Design review of an antibody Fv against a yeast Myb-like domain

The starting design was an antibody Fv set against the helices of the Myb-like domain of the Saccharomyces cerevisiae RNA polymerase I termination factor. All structures and binding outcomes here were computed, not measured.

Target: KFTPSEENALDQFIEEYMKIRGLDRRQMCERIWSTDGVIRDGFWANISKVLPYRTRSSIYKHIRRKY

Starting design: VH: EVQLVESGGGLVQPGGSLRLSCAASGFSFLMYGINWVRQAPGKGLEWVGEIILLFPSHTTHYAESVKGRFTISRDDSKNSLYLQMNSLKTEDTAVYYCARTSRFNFDPTPNKYNADPWGQGTTVTVSS VL: DIVMTQTPLSLSVTPGQPASISCKSSQSLLDSEGKTKLNWVLQKPGQSPQRLIYEVSKRDSGVPDRFSGSGSGTDFTLKISRVEAEDVGVYYCMQSLEGLTFGQGTKLEIK

The two are predicted to dock like this:
């Protein structure tokens, strides 16, 4: 269960990632929902650094539910 | 539209204090380390310190030459950083820049957003 | 503490000729994810510094392809294939692994 401040931090990361990669919202959702687990640029590894005490799996499930 | 704007420089006597500001726009501090870098007249670039967000808090690191005298802080409501400089010495005379660095490793698409700008600098003169 | 050593400290080049700047770090700049945190920064006369190259060899947006970076381990090189008048300024290598540390700078001038 993620707190509002944790959710805000994850949202900020995604917004910045979109700017860094030049993605629009649709493209971002497509990357998040890739089922082959192979975002080669390390998206999931990097977003996990935002909340280092959370597991990658819990962040992955939360983001995919939200997006 | 990514910008960093330093302010707060001026003339101060040795032993005095001064607070510099770095106002950021067009990006969130979360994704970046923010650094203070200075340049004494006619000299090269010298790192002063950094602030890095480590949720739920942050961490700061300083060059040995300023430890104990300088403090970096932030105000998230204003998307701003501060450099509090105490016990100033004449060797602290410099142009002070803030600069962002990426905290995360991934291959960016080239665009204006990824060019990691430096501010224009603010001048501090410590003179007896 | 990471020390960055840059050579030469001054370089005078005829327009259209190549230039090369060397940088050595006192230790590896490799991070835990396999990226080498070596950057090149240019400060043109009267301007703020601007980053040209990150991760050894990657050019920032808008940087002409006559600029190239290379290196491995602790030895790095910036090359300009054909120097132009707009390239004058001071070039710094900069590590971004632990804080930021700069080489002494190389002043590039046109003959």
């Amino acid at each position: 269960k993620f707190t509002p401040s944790e959710e805000n931090a994850l949202d900020q990361f995604i917004e910045e990632y979109m700017k860094i990669r030049g993605l629009d919202r649709r493209q971002m959702c497509e990357r998040i929902w890739s089922t082959d687990g192979v975002i080669r640029d390390g998206f999931w590894a990097n977003i996990s650094k935002v909340l280092p005490y959370r597991t990658r799996s819990s962040i992955y499930k939360h983001i995919r539910r939200k997006y | 539209e990514v910008q960093l704007v330093e302010s707060g420089g001026g003339l101060v006597q040795p032993g005095g204090s001064l607070r510099l500001s770095c106002a950021a726009s067009g990006f969130s501090f979360l994704m970046y380390g923010i650094n203070w870098v200075r340049q004494a007249p006619g000299k090269g670039l010298e790192w002063v310190g950094e602030i890095i967000l480590l949720f739920p808090s942050h961490t700061t690191h300083y060059a040995e030459s300023v430890k104990g005298r300088f403090t970096i802080s932030r105000d998230d409501s204003k998307n701003s950083l501060y450099l509090q400089m105490n016990s100033l010495k004449t060797e602290d005379t410099a142009v002070y820049y803030c600069a962002r660095t990426s905290r995360f490793n991934f291959d960016p698409t080239p665009n204006k957003y990824n060019a990691d700008p430096w501010g224009q600098g603010t001048t501090v003169t410590v003179s007896s | 503490d990471i020390v960055m050593t840059q050579t030469p400290l001054s370089l005078s080049v005829t327009p259209g000729q190549p230039a090369s700047i060397s940088c050595k770090s006192s230790q590896s700049l490799l991070d835990s994810e396999g990226k080498t945190k070596l950057n090149w920064v240019l400060q043109k006369p009267g301007q703020s510094p601007q980053r040209l190259i990150y991760e050894v060899s990657k050019r920032d947006s808008g940087v002409p392809d006559r600029f190239s970076g290379s290196g491995s381990g602790t030895d790095f090189t910036l090359k300009i294939s054909r120097v132009e008048a707009e390239d004058v300024g001071v070039y710094y290598c900069m590590q971004s692994l632990e804080g930021l540390t700069f080489g002494q700078g190389t002043k590039l001038e046109i003959k």

Numbering is sequential along each chain. Binder residues are marked VH or VL, and the rest belong to the target. VH Leu30, Met31 and Phe104 gathered around target Phe13, with VH Phe55 reaching Leu51 and Tyr53. The third VH loop also covered Ile20, Arg21 and Asn46, and VL Glu33 formed a salt bridge with Lys49.

The first variant was VH N105D+D107N+T109P+N114Y. The old residues hydrogen-bonded to Asn46, Arg21 and Ile20. Predicted binding was about the same, so the start remained the baseline. VH Asp105 kept the backbone bond to Asn46 and VH Asn107 made one to Asp41, perhaps offsetting the bonds lost at VH 109 and 114.

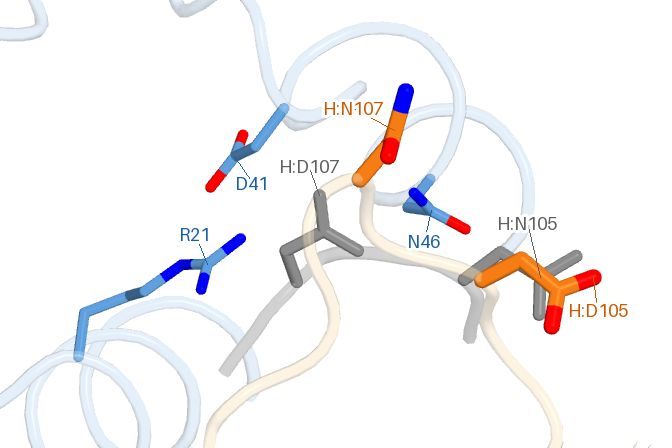
VH D107N and N105D near Arg21, Asp41 and Asn46, with old side chains gray, new ones orange and target residues blue. The close-ups each come from a single predicted structure, whose polar contacts are dashed; the discussion ignores those that don't recur across predictions.

VH L30F+M31F+D107P replaced a leucine lying on Ala9, Gln12, Phe13 and Val50, a methionine on Phe13 and Glu16, and an aspartate whose backbone bonded to Arg21. The calculation showed no clear preference. VH Phe30 touched only Ala9, VH Phe31 took over its other partners, and VH Pro107 met Asp41. The rings seemed mainly to redistribute the packing.

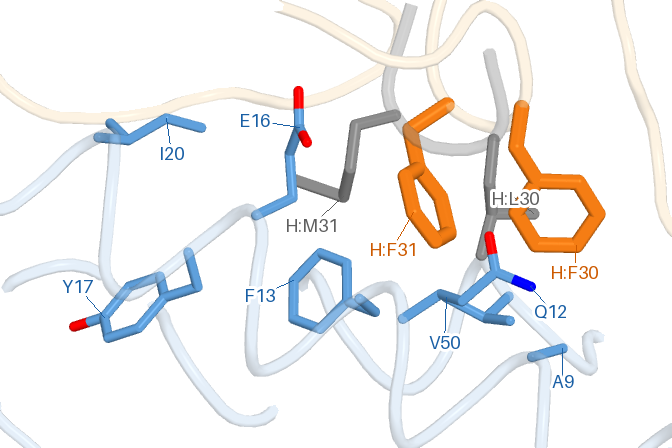
VH M31F and L30F with target Ala9, Gln12, Phe13, Glu16 and Val50.

VH M31L changed only the methionine against Phe13 and Glu16. Predicted affinity was slightly higher, and this became the baseline. Leucine kept those partners and added Gln12, so a branched, less flexible side chain may have fitted the helix a little better.

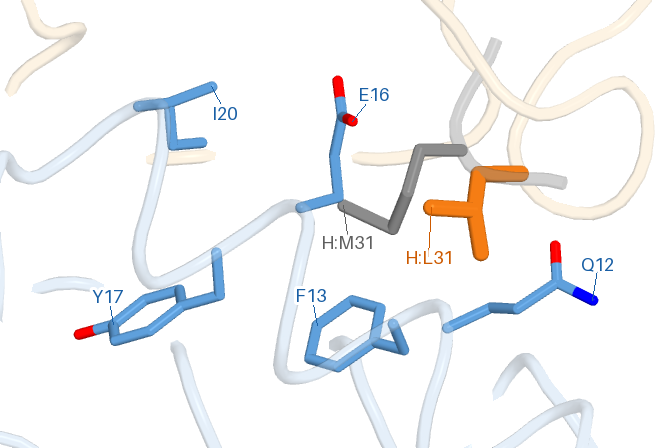
VH M31L beside target Gln12, Phe13 and Glu16.

VH N105D put a charge on a residue whose backbone bonded to Asn46. The replacement was disfavored by the calculation and dropped. That bond survived, but neighboring VH Phe104 lost its packing against Lys49 and Val50, a possible source of the penalty in this version of the loop.

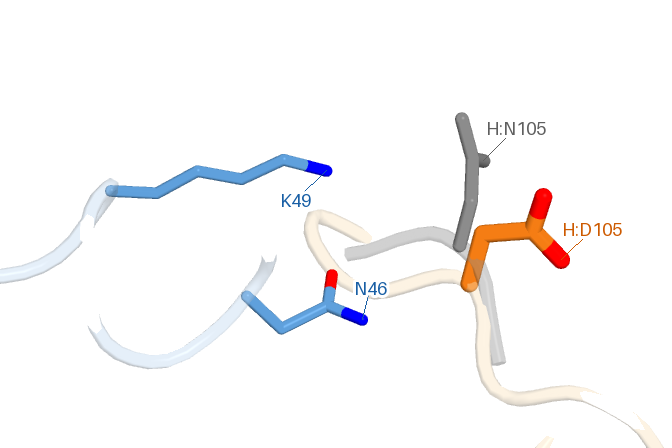
VH N105D beside target Asn46 and Lys49.

Next came VH I52T+L53T+R103P+N105D. The isoleucine and leucine had no lasting target contact, the arginine bonded to the Lys49 backbone, and the asparagine's backbone bonded to Asn46. Predicted binding was far stronger, and the whole set entered the baseline. VH Pro103 bonded to Lys49 through its own backbone, VH Asp105 kept Asn46, and VH Ser28 gained bonds to Glu16. The threonines stayed off the target. Proline may have stiffened the loop into a shape that tolerated aspartate, but no single replacement could be credited.

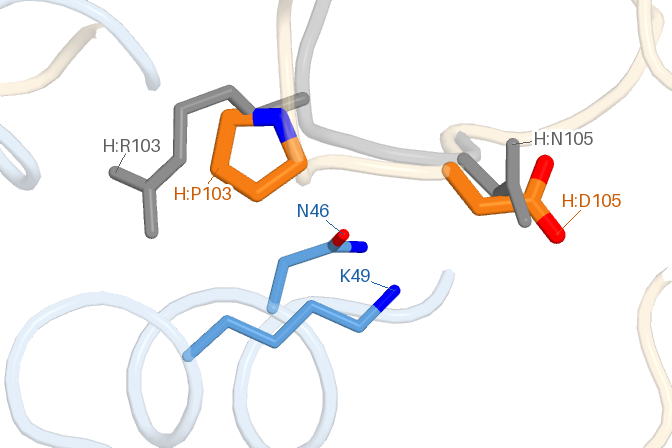
VH N105D and R103P with target Asn46 and Lys49.

VH D107Q replaced an aspartate that now only grazed Arg21 and Asp41. Predicted affinity hardly moved, and the baseline stood. The glutamine's backbone bonded to Arg21 while the VL Glu33 salt bridge disappeared, possibly an even trade.

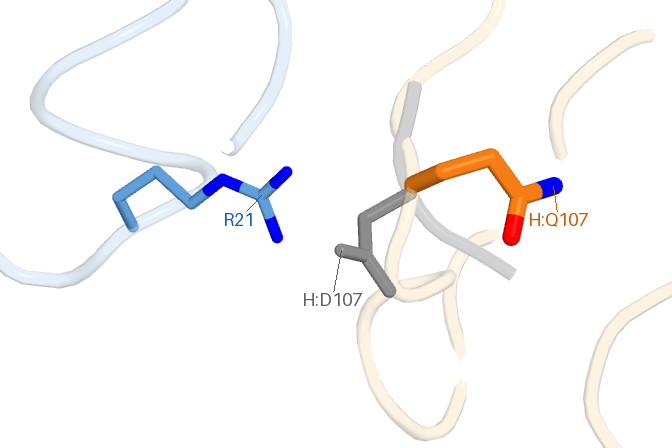
VH D107Q near target Arg21.

VH D107N tried a shorter amide at the same lightly engaged position. Predicted binding again stayed level, leaving the baseline unchanged. Asparagine found no lasting partner, suggesting that the charge at this edge mattered little.

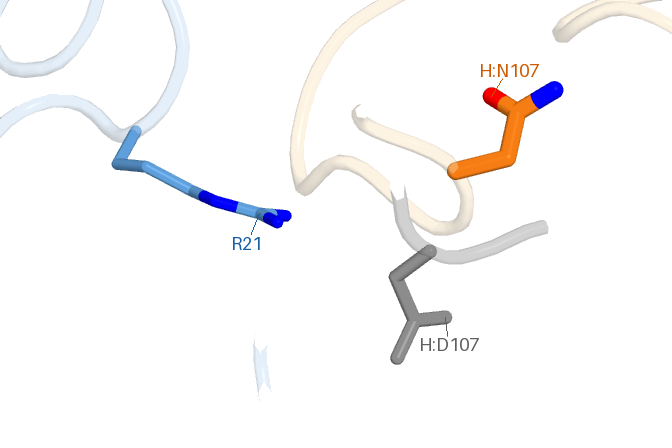
VH D107N near target Arg21.

VH F104M removed the ring seated among Phe13, Asn46, Lys49 and Val50. It was predicted to weaken binding greatly and was not kept. Methionine still touched Phe13 but otherwise lay against Glu16 and Ile20, and VH Pro103 lost its bond to Lys49. A new salt bridge from VH Arg100 to Glu16 did not compensate. The broad, rigid ring probably anchored the loop in a way the flexible chain could not.

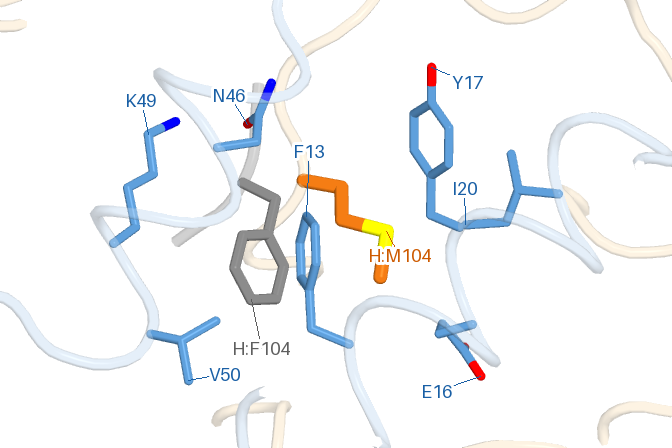
VH F104M among target Phe13, Glu16, Ile20, Asn46, Lys49 and Val50.

VH F55Y added a hydroxyl to the ring resting on Ser5, Glu6, Ala9, Leu51 and Tyr53. Predicted affinity was essentially unchanged, so phenylalanine stayed. Tyrosine preserved the packing and hydrogen-bonded to Ser5. Such bonds compete with water, which may explain the lack of gain.

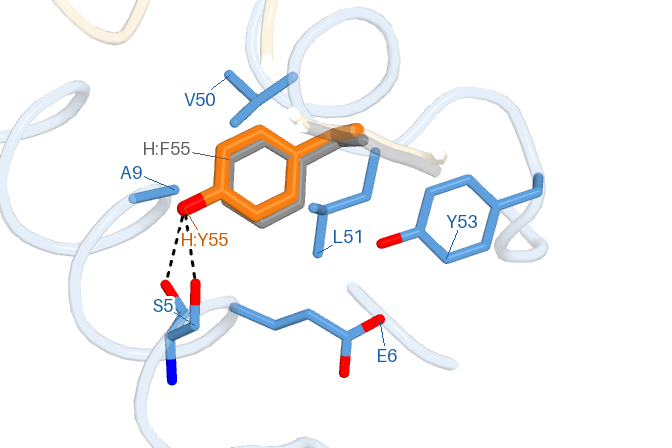
VH F55Y against target Ser5, Glu6, Ala9, Leu51 and Tyr53.

VH P56V+F106Y+D107Y altered the proline on Tyr53, the ring on Phe13, Tyr17, Ile20 and Asn46, and the peripheral aspartate. The calculation strongly disfavored this variant, and it was discarded. It could not be placed reliably on the target, so contacts offered no explanation.

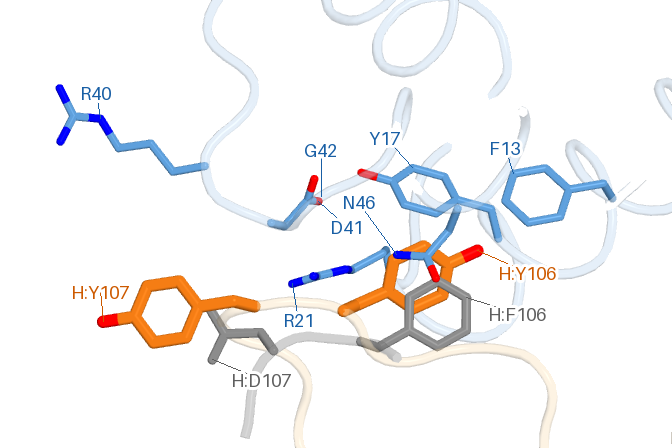
VH F106Y and D107Y with target Phe13, Tyr17, Arg21, Asp41 and Asn46.

VH L31M+P103R+D105N restored starting residues at those positions. In the baseline, the leucine touched Ala9, Phe13 and Val50, while the proline and aspartate backbones bonded to Lys49 and Asn46. Predicted binding was far weaker, and the baseline held. VH Met31 returned to Phe13 and Glu16, VH Arg103 merely brushed Lys49, and VH Asn105 kept Asn46. VH Ser28 and Tyr32 lost side-chain bonds to target Glu16. The threonines at VH 52 and 53 were still present, so they apparently could not sustain the earlier gain alone.

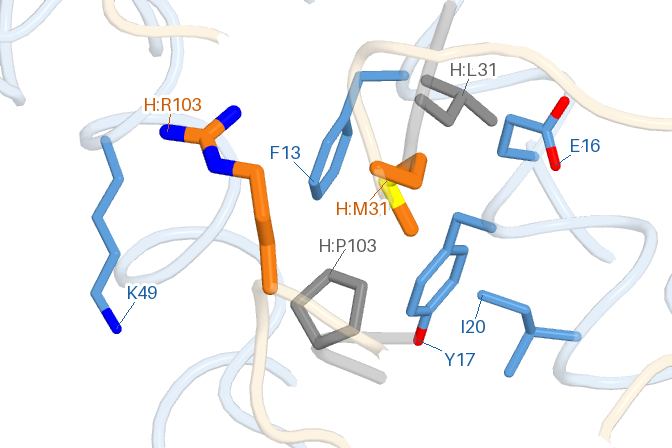
VH L31M and P103R near target Phe13, Glu16 and Lys49, with the old binder laid onto the new pose.

VH L31W+P56L+D105Y enlarged the leucine by Phe13, the proline on Tyr53 and the aspartate at Asn46. Predicted affinity was much lower, and the set was dropped. No dependable bound arrangement emerged. Crowding was plausible, but there were no contacts to confirm it or single out a replacement.

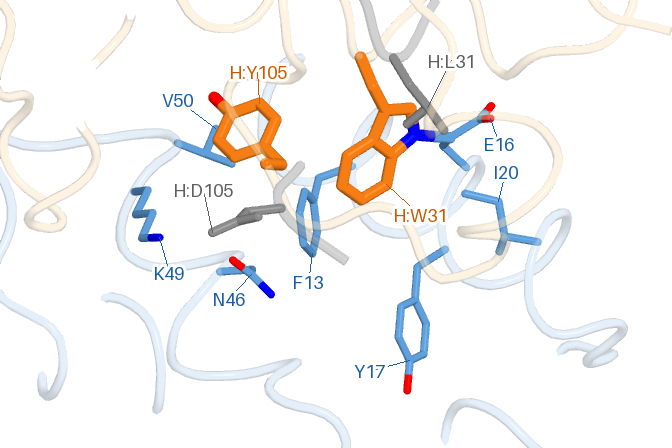
VH L31W and D105Y near target Phe13, Asn46 and Val50, with the old binder laid onto the new pose.

VH L30I moved the branch point of a side chain touching Ala9 and Gln12. The calculation rated it about even with the baseline, which was retained. Isoleucine kept those partners and reached Asn8, suggesting room for either aliphatic shape.

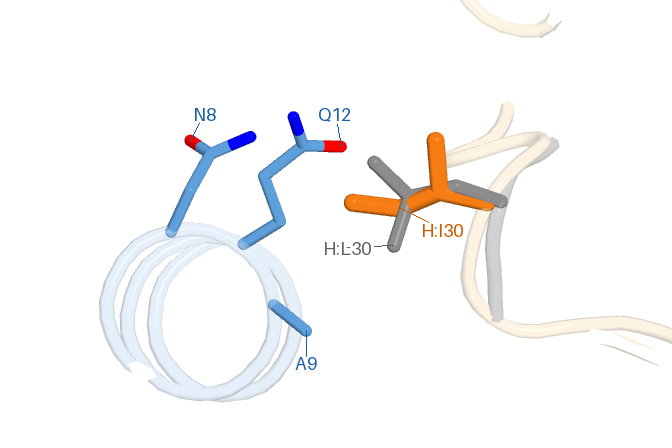
VH L30I beside target Asn8, Ala9 and Gln12.

VH I34M+D107N+Y113G replaced an isoleucine with no lasting target contact, the aspartate grazing Arg21 and Asp41, and a tyrosine that bonded to Glu16 and lay against it and Ile20. The combination was slightly favored by the calculation and became the baseline. None of the new residues engaged the target steadily, so contacts did not explain the gain, though the tyrosine appeared dispensable in this setting.

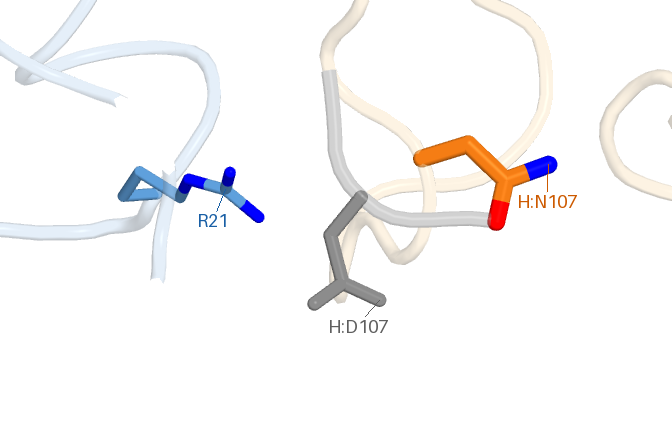
VH D107N shown with target Arg21.

VH P103Y+P110D+N111S was paired with VL E33K. VH Pro103 and VL Glu33 both held Lys49, VH Pro110 skimmed Ile20 and Arg21, and VH Asn111 had no regular partner. Predicted binding was weaker, and the variant was set aside. VH Tyr103 still packed against and bonded to Lys49, VH Asp110 brushed Arg21, and VH Ser111 stayed clear. The salt bridge vanished, and VH Phe106 left Asn46. Reversing the charge near Lys49 or loosening the loop by removing prolines could each have contributed.

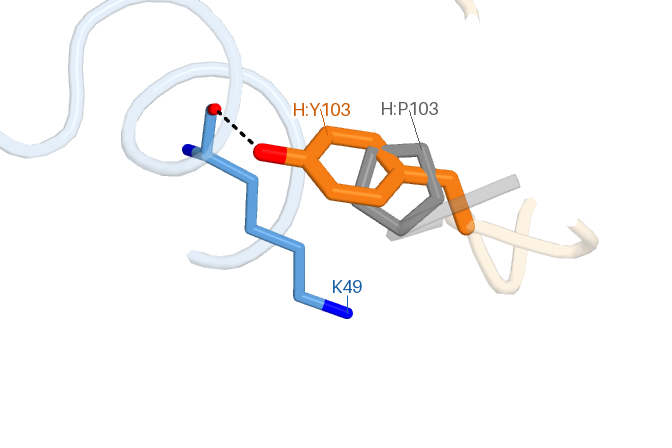
VH P103Y beside target Lys49.

VH F55V+P56Y+F106W changed the ring spanning Ser5, Glu6, Ala9, Leu51 and Tyr53, the proline on Tyr53, and the ring on Phe13, Tyr17, Ile20 and Asn46. These replacements were predicted to weaken binding sharply and were not adopted. VH Val55 reached only Pro52 and Tyr53, and VH Tyr56 only Pro52. VH Trp106 gave up Ile20 for Gly42 and Phe43. Lost coverage of the target's first helix was a likely cause, although the replacements were not separated.

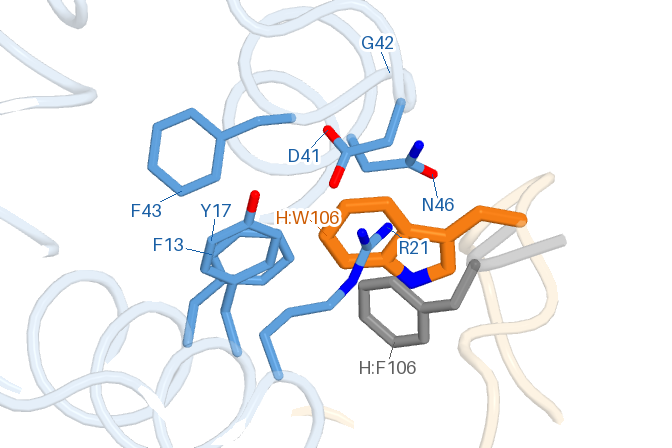
VH F106W among target Phe13, Tyr17, Gly42, Phe43 and Asn46.

The best design overall carried VH M31L+I34M+I52T+L53T+R103P+N105D+D107N+Y113G. Its predicted affinity was far higher than that of the start, and its interface was modelled with confidence.

Final design: VH: EVQLVESGGGLVQPGGSLRLSCAASGFSFLLYGMNWVRQAPGKGLEWVGEITTLFPSHTTHYAESVKGRFTISRDDSKNSLYLQMNSLKTEDTAVYYCARTSPFDFNPTPNKGNADPWGQGTTVTVSS VL: DIVMTQTPLSLSVTPGQPASISCKSSQSLLDSEGKTKLNWVLQKPGQSPQRLIYEVSKRDSGVPDRFSGSGSGTDFTLKISRVEAEDVGVYYCMQSLEGLTFGQGTKLEIK

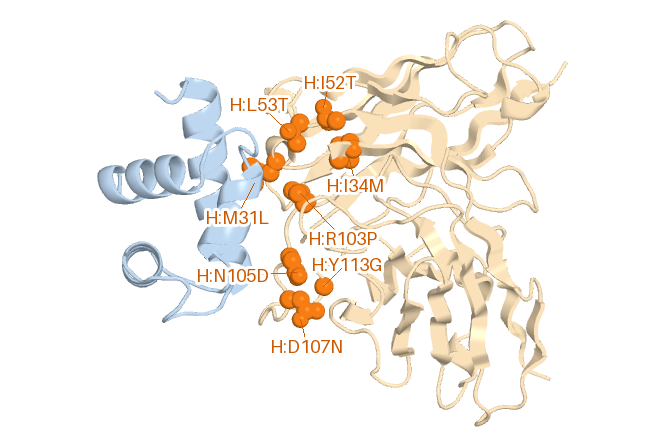
The whole final complex, with the target pale blue, the binder pale orange and side chains that differ from the start as orange spheres.

For this target, the predictions favored hydrophobic coverage of Ala9, Phe13 and Val50. The clearest preference was for phenylalanine over methionine at VH 104. Leucine was slightly preferred to methionine at VH 31, leucine or isoleucine served at VH 30, and phenylalanine or tyrosine at VH 55. VH Phe106 and Pro56 looked worth keeping, though they were changed only in combinations.

Around that core, the favored designs offered VH Ser28 and Tyr32 to target Glu16, and VL Glu33 to Lys49. They carried VH Pro103 and Asp105 together, with backbones bonded to target Lys49 and Asn46, while VH 107 tolerated aspartate or either amide. The predictions argued against introducing VH Asp105 alone, and against combinations that shrank VH 55, added much bulk at VH 31, 105 or 106, or removed loop prolines while reversing the charge facing Lys49.